# Binding a strand edge on NirD

An exposed β-strand offers backbone hydrogen bonds, but water can satisfy those too. A binder has to pair with the strand while also accommodating the nonpolar and charged side chains around it. That was the problem posed by this site on NirD, the small subunit of nitrite reductase from Nocardioides. All structures here were computed, and every reported effect rests on a prediction of the interface, with nothing measured.

Target sequence: MTPAVPPPPPPSSAAHRTPEEWQPVCRVAELEVERGATALVHGQAIAIFRTHDDQVYALGNHDPFAKASVLARGIVGTRGDTPFVASPMHKHAFDLRSGRCLDDRNVSVPSYDVRVVEGVVLVGQRKSDAA

Starting binder, an 88-residue minibinder: GIKKRVKELLEEKFDENGIDNDVRIEGDDDDDDDDVEWFLLYIKLKKNGKRVKHYFMPHLKDYPGNLEEKAEQIAEEIFSYLRRKFGV

Predicted structure:
Amino acid sequence: MTPAVPPPPPPSSAAHRTPEEWQPVCRVAELEVERGATALVHGQAIAIFRTHDDQVYALGNHDPFAKASVLARGIVGTRGDTPFVASPMHKHAFDLRSGRCLDDRNVSVPSYDVRVVEGVVLVGQRKSDAA
Amino acid sequence: GIKKRVKELLEEKFDENGIDNDVRIEGDDDDDDDDVEWFLLYIKLKKNGKRVKHYFMPHLKDYPGNLEEKAEQIAEEIFSYLRRKFGV
């Protein structure tokens, strides 16, 4: 195989993309383990998390309880076997895989498909159903 | 209360296994421990040059039994998770 494809360009704020397009957002190495980072993807503010087991997750950055785009600054942890991010006030945890609030089944944040290709984090479409 | 008991059990498990540890629980001085529905633990470990920092958020309803039995299950689950996932 040829050498790895060059790093993808940063997200464009002017781009209108179809839901199924994969948008490169960063390299995995740029993500701090157990910390969130923000990106603009498909016109949406997205919080991107890298967990201790090197899994990468993408959720909407808007915390419906705080009514602010602060989820990327949350606390990443585990409940049972469920990876979560909790808002900075330690009150509401969201399942990193699905965006569902662990403490209130009527509340969720958007969650997005993620792939890592040759060290590059790609964010795809919003997950539309629970498998 | 249950928060302090879980902290004690975890510290005991780590000490018995030669794991340097710092177990912190949000609000562990709270007088209302008997009404606790969930709590947040922050665990820092060091062994053989490996460092771990991780949060856990157990919910008491997920564990059967009285408070002592819940504390034992929470501590064992967290200890086992750290052993399996972080290799300590």

In the starting model, the binder's third strand and the following loop paired with the target's backbone at Thr78, while its second helix lay against target His52 and Asp81. Every substitution below was made in the binder, on the working design, meaning the best one up to that point.

## Tyrosine 55 to proline, phenylalanine 56 to tyrosine, lysine 61 to glutamate

In the third strand, Tyr55 rested on target Ile75 and made backbone contact with target Thr78, which Phe56 also leaned on. Loop residue Lys61 sat near the like-charged target Arg79. Binding was evaluated for this variant and was predicted to suffer greatly, with no reliable pose. Proline lacks a backbone NH and may have disrupted strand pairing, though the substitutions were not separated.

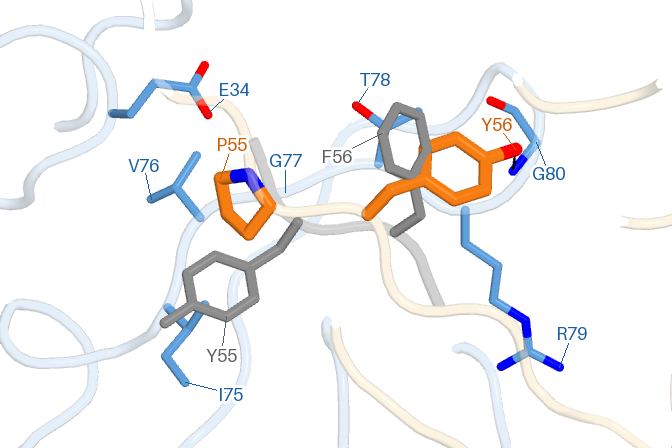
Tyrosine 55 to proline and phenylalanine 56 to tyrosine beside target Glu34 and Ile75 through Gly80, with old side chains gray, new ones orange and target residues blue. Throughout, dashed lines are the polar contacts of just the one model drawn; the description keeps to bonds found in a majority of the models.

## Phenylalanine 56 to tyrosine, glutamate 77 to aspartate, phenylalanine 86 to lysine

Phe56 contacted target Thr78. On the second helix, Glu77 grazed target Gly80 and Phe86 lay against target His52. The predicted binding verdict was much worse, and the model could not place the binder confidently. Trading an aromatic ring for a charge beside the histidine was one plausible cause among the three.

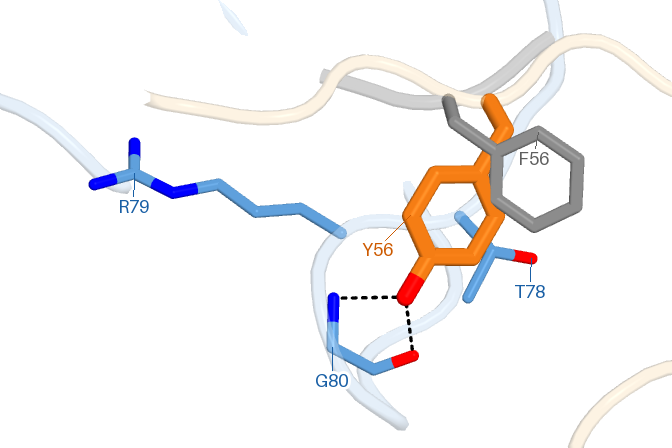
Phenylalanine 56 to tyrosine near target Thr78, Arg79 and Gly80.

## Histidine 54 to tyrosine, arginine 84 to asparagine, lysine 85 to tyrosine

Strand residue His54 hydrogen-bonded to target Glu34 and Thr78 and nestled against target His52 and Gly77. On the helix, Arg84 formed a salt bridge with target Asp81, and Lys85 touched target His52. This variant performed far worse than the working design in prediction, leaving no trustworthy pose. Tyrosine may not have fitted the histidine's polar niche, and asparagine could not supply arginine's charge.

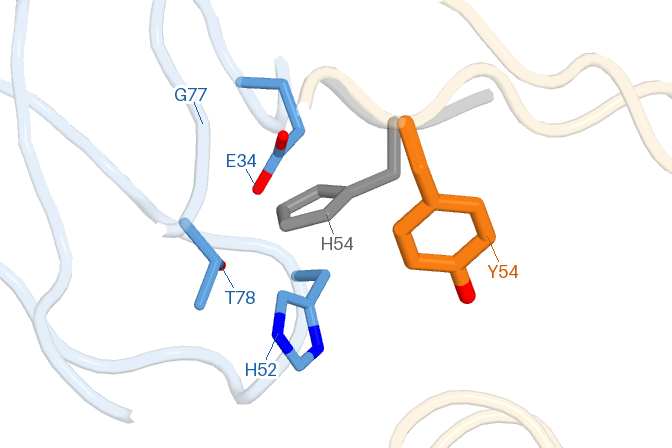
Histidine 54 to tyrosine, overlaid on the earlier pose, with target Glu34, His52, Gly77 and Thr78.

## Glutamate 16 to alanine, aspartate 33 to tyrosine, histidine 59 to asparagine

Glu16, in the first helix, and Asp33, in a loop, had no lasting target contacts. Loop residue His59 hydrogen-bonded to target Arg79 and Asp103 and pressed against that arginine. The computed effect was favorable, and this variant became the working design.

Ala16 and Tyr33 stayed off the interface, while Asn59 kept only the bond to target Asp103. Binder Met57 gained a backbone hydrogen bond to target Arg79 and packing against target Ala86, although binder Asp62 lost its salt bridge to the arginine. The smaller amide may have let the loop settle closer, but the other substitutions could also have contributed.

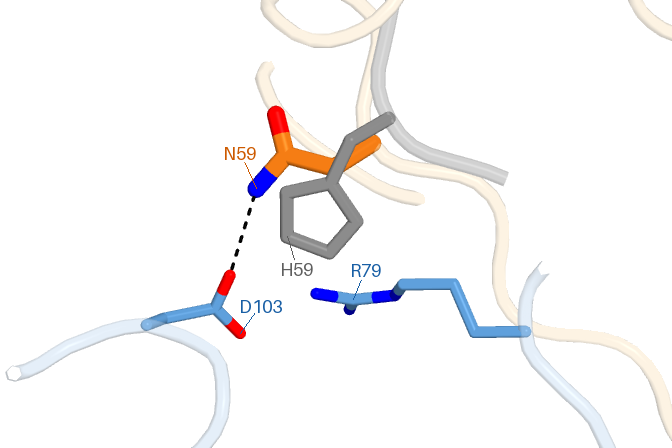
Histidine 59 to asparagine with target Arg79 and Asp103.

## Valine 36 to proline

Val36 lay in a loop with no persistent target contact. With proline there, the binder was expected to track the working design closely. Pro36 also stayed clear of the target, and the substitution was not kept.

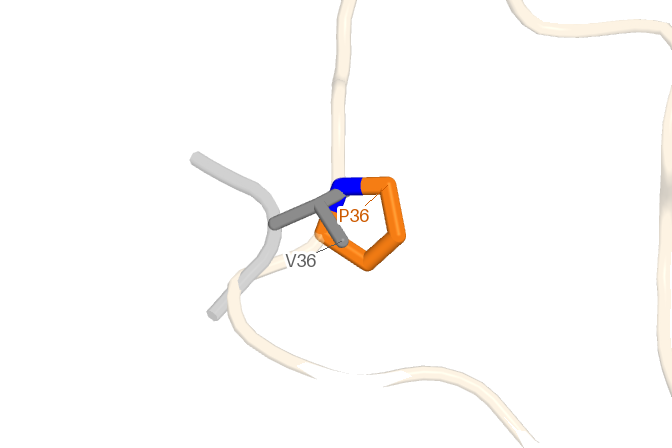
Valine 36 to proline, with no target residue near enough to draw.

## Glycine 27 to asparagine

Gly27 occupied a loop and did not engage the target. Asparagine here was predicted to help binding and joined the working design. Asn27 made no steady contact either, so contacts did not explain the gain; an effect on the binder's own loop conformation was possible.

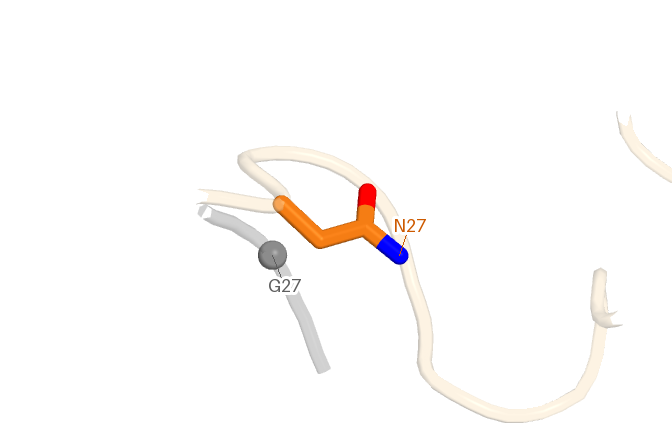
Glycine 27 to asparagine, with no target residue in drawing range.

## Aspartate 35 to methionine, tyrosine 42 to leucine, leucine 82 to isoleucine

These residues sat in a loop, the second strand and the second helix, respectively, none in regular contact with the target. Predicted binding held steady. The replacements likewise stayed off the interface and were not carried forward.

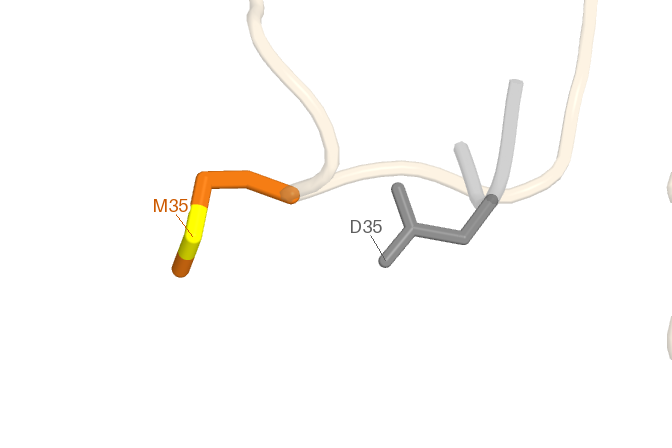
Aspartate 35 to methionine, with the old binder overlaid on the new pose and no target residue close by.

## Asparagine 66 to serine

Asn66 was another loop residue without a target partner. The serine variant performed on par with the working design in the model. This small polar exchange created no contact and was set aside.

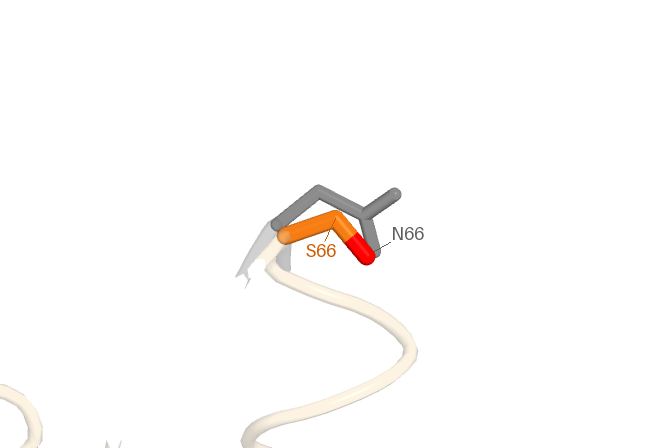
Asparagine 66 to serine, with no target residue close enough to show.

## Leucine 40 to tryptophan

Loop residue Leu40 only brushed target Ile75. Tryptophan was computed to be strongly unfavorable and was rejected. Trp40 reached target Ile75, Phe84, Ala86 and Lys91, while binder Met57 lost contact with that alanine. The bulky ring may have crowded a patch the methionine already occupied; touching more of the target did not mean fitting it better.

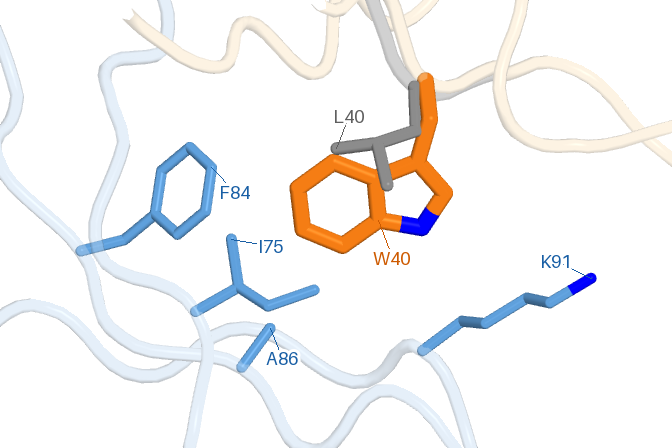
Leucine 40 to tryptophan with target Ile75, Phe84, Ala86 and Lys91.

## Aspartate 62 to lysine, arginine 84 to proline, lysine 85 to glutamine

Asp62 now only skimmed target Arg79. Arg84 bridged to target Asp81, and Lys85 lightly touched target His52 and Asp81. With these substitutions, the binder was expected to fall far short of the working design. No dependable pose emerged. Proline removed the bridging charge and probably distorted the helix, while Lys62 may have repelled the target's arginine.

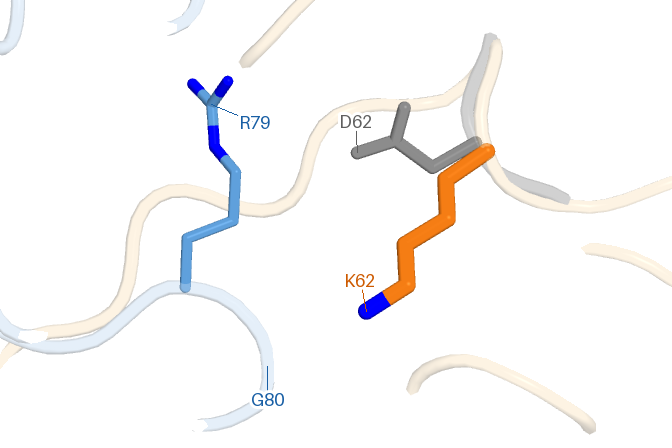
Aspartate 62 to lysine, overlaid on the earlier pose, near target Arg79 and Gly80.

## Phenylalanine 86 to alanine

Phe86, near the end of the second helix, rested against target His52. Alanine was predicted to hurt binding severely, and the binder could no longer be placed with confidence. This lone substitution showed that the model depended on the phenylalanine, probably because its ring covered the histidine, though it may also have supported the binder's fold.

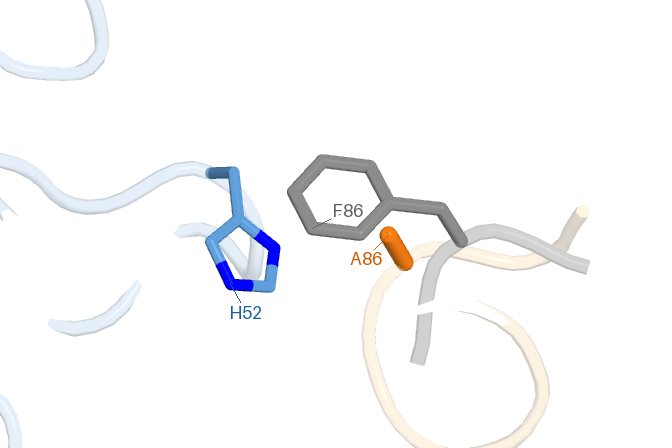
Phenylalanine 86 to alanine beside target His52.

## Tyrosine 42 to leucine, asparagine 48 to aspartate, asparagine 59 to histidine

Tyr42 and loop residue Asn48 had no stable target contacts, while Asn59 hydrogen-bonded to target Asp103. The computed verdict was a large worsening.

His59 regained its contacts with target Arg79, and binder Asp62 recovered its salt bridge. Binder Met57, however, lost its backbone bond to that arginine and its packing on target Ala86. This mirrored the earlier rearrangement and suggested that asparagine suited the loop better, although position 59 was never changed alone.

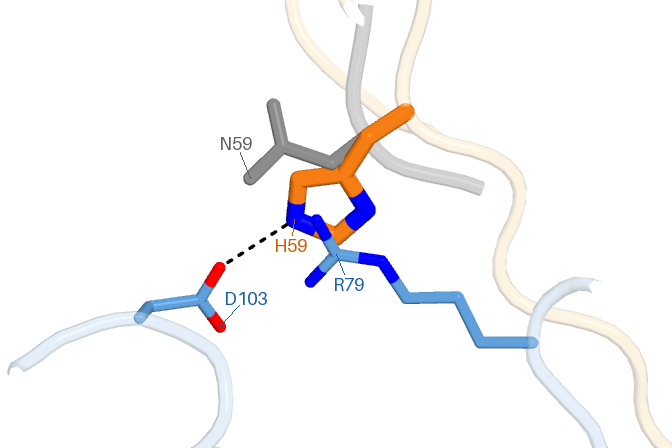
Asparagine 59 to histidine with target Arg79 and Asp103.

## Proline 58 to alanine, lysine 85 to leucine, phenylalanine 86 to asparagine

Loop residue Pro58 grazed target Arg79, Lys85 grazed target His52 and Asp81, and Phe86 covered that histidine. Against the target, this variant was predicted to perform far worse than the working design.

The pose shifted. Leu85 met target His52, but Ala58 and Asn86 held no contacts. Binder Phe56 left target Thr78, and Met57 lost its hold on target Arg79 and Ala86. Binder Trp38 moved onto target Phe84 and Ala86, while binder Lys47 approached the like-charged target Arg50. The neighboring leucine apparently could not make up for the missing ring, though losing proline's rigidity may also have mattered.

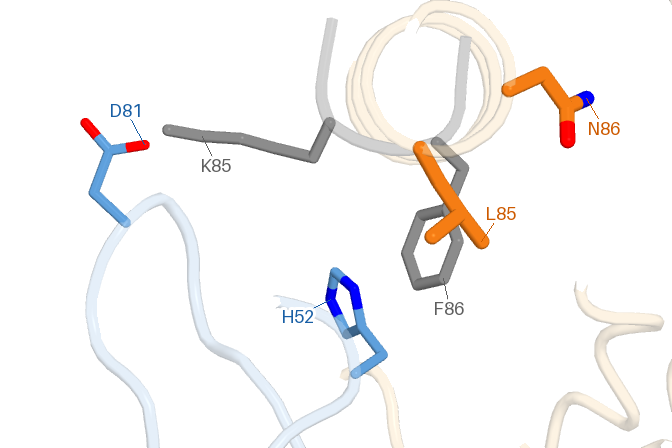
Lysine 85 to leucine and phenylalanine 86 to asparagine with target His52 and Asp81.

## Aspartate 20 to lysine

Asp20 sat in the first strand without a target partner. The charge reversal had essentially no predicted effect and was not kept. Lys20 made no contact, and binder Met57 slipped off target Ala86, suggesting that this contact alone was dispensable.

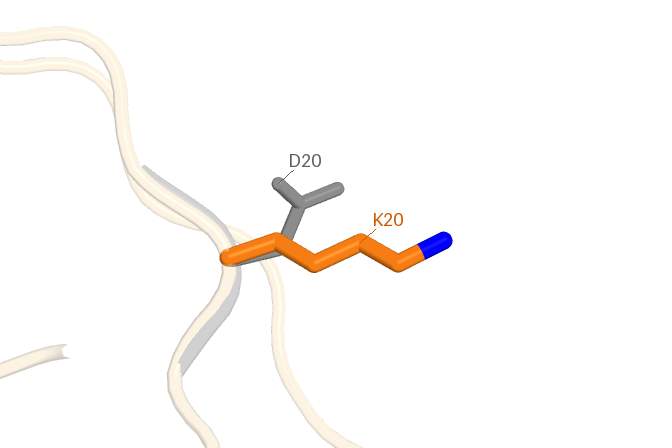
Aspartate 20 to lysine, with no target residue near enough to draw.

## Valine 36 to proline, with Asn27 present

Val36 still made no lasting target contact in its loop. With proline included, the binder was expected to match the working design. Pro36 again found no partner, and valine stayed.

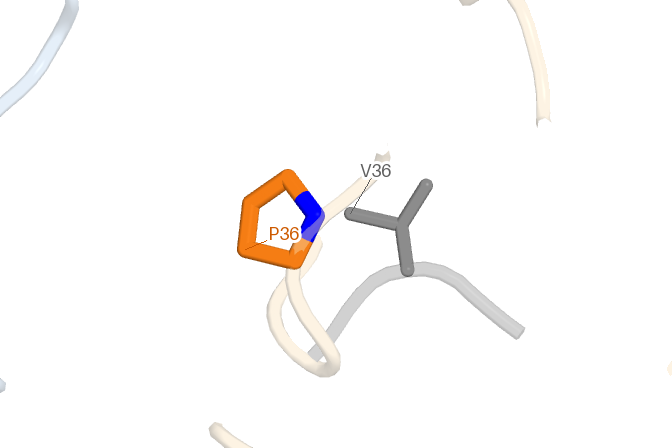
Valine 36 to proline, with no target residue in drawing range.

## Leucine 40 to asparagine, asparagine 59 to phenylalanine, phenylalanine 86 to tyrosine

Leu40 brushed target Ile75, Asn59 bonded to target Asp103, and Phe86 lay on target His52. Together the substitutions were predicted to damage binding badly, and no credible pose remained. Phenylalanine could not replace the amide's hydrogen bond, but added polarity at positions 40 and 86 may have been responsible too.

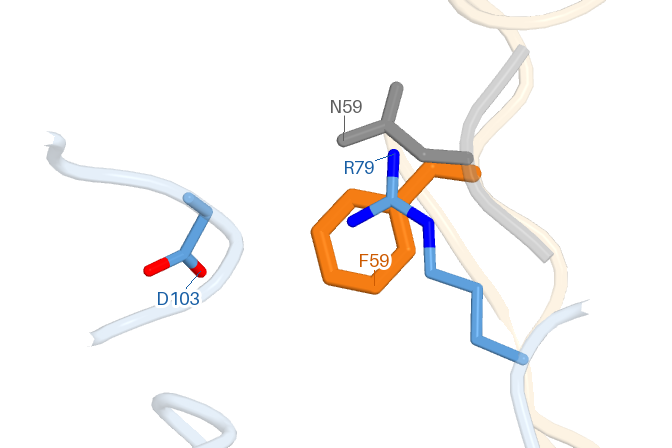
Asparagine 59 to phenylalanine with target Arg79 and Asp103.

## Aspartate 62 to glutamate

Loop residue Asp62 made only glancing contact with target Arg79. Modelled binding stayed about level, so aspartate was retained. The longer Glu62 formed a salt bridge with that arginine but also approached target Asp103, and attraction and repulsion may have cancelled.

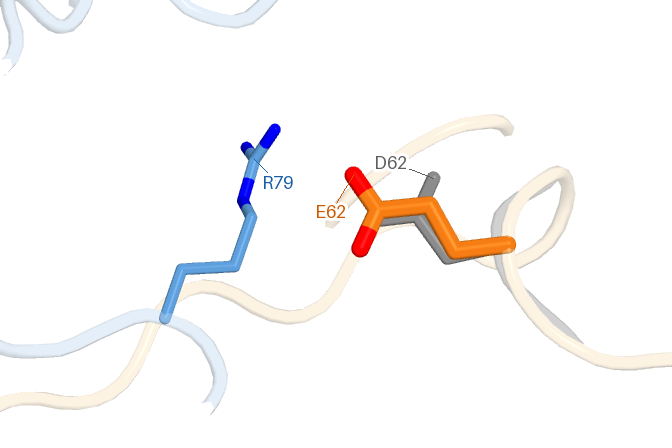
Aspartate 62 to glutamate beside target Arg79.

## Aspartate 62 to tryptophan, glutamate 77 to glutamine, arginine 84 to histidine

Asp62 and Glu77 skirted target Arg79 and Gly80, respectively, while Arg84 paired with target Asp81. This variant fared far worse than the working design in prediction, without a reliable pose. Histidine, shorter and mostly neutral, probably could not sustain the salt bridge, and tryptophan's bulk may have added to the trouble.

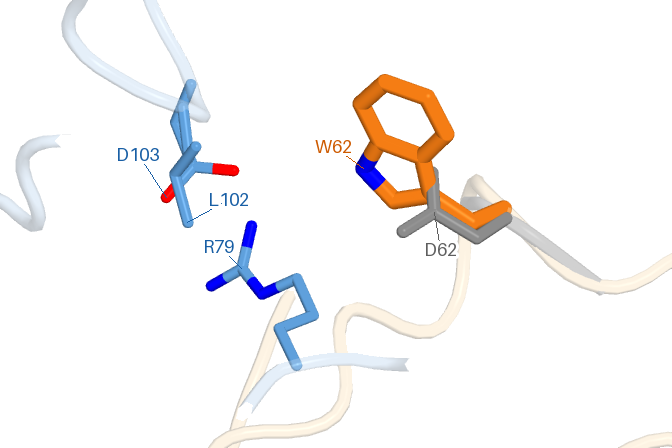
Aspartate 62 to tryptophan, overlaid on the earlier pose, near target Arg79, Leu102 and Asp103.

## The resulting design

The best design overall carried glutamate 16 to alanine, glycine 27 to asparagine, aspartate 33 to tyrosine and histidine 59 to asparagine. It was predicted to bind far better than the starting binder, with a confidently modelled interface.

Final sequence: GIKKRVKELLEEKFDANGIDNDVRIENDDDDDYDDVEWFLLYIKLKKNGKRVKHYFMPNLKDYPGNLEEKAEQIAEEIFSYLRRKFGV

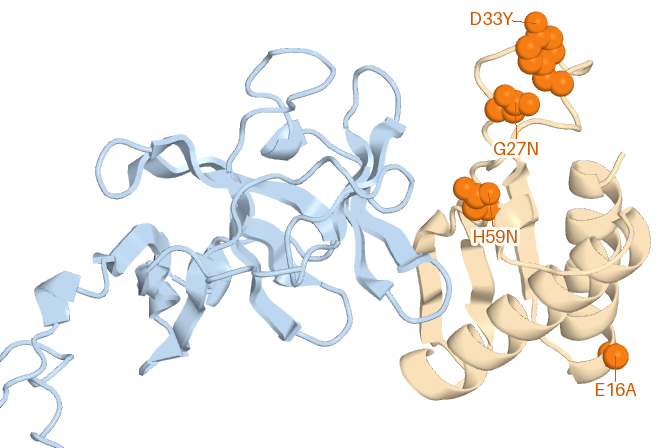
The whole final complex, with the target pale blue, the binder pale orange and side chains that differ from the start as orange spheres.

## What the predictions favored at this site

The predictions favored backbone pairing of binder Tyr55 and Met57 with target Thr78, extended by Met57 to target Arg79. Aromatic or nonpolar side chains covered the surrounding surface: Tyr55 on target Ile75, Phe56 on target Thr78, Met57 on target Phe84, Ala86 and Ala93, and Trp38 on target Lys91. Binder Tyr81, never varied, both packed against and hydrogen-bonded to target His52 and Thr78.

Phenylalanine at binder position 86, against target His52, had the clearest support. Evidence from combined substitutions also favored a compact hydrogen-bonding ring at 54 for target Glu34 and Thr78, a small amide at 59 for target Asp103, and a long positive side chain at 84 for target Asp81.

The predictions argued against a large ring at binder position 40 and against shrinking Phe86, and less directly against proline in the pairing strand or contact helix. An added salt bridge from position 62 to target Arg79 brought no computed gain.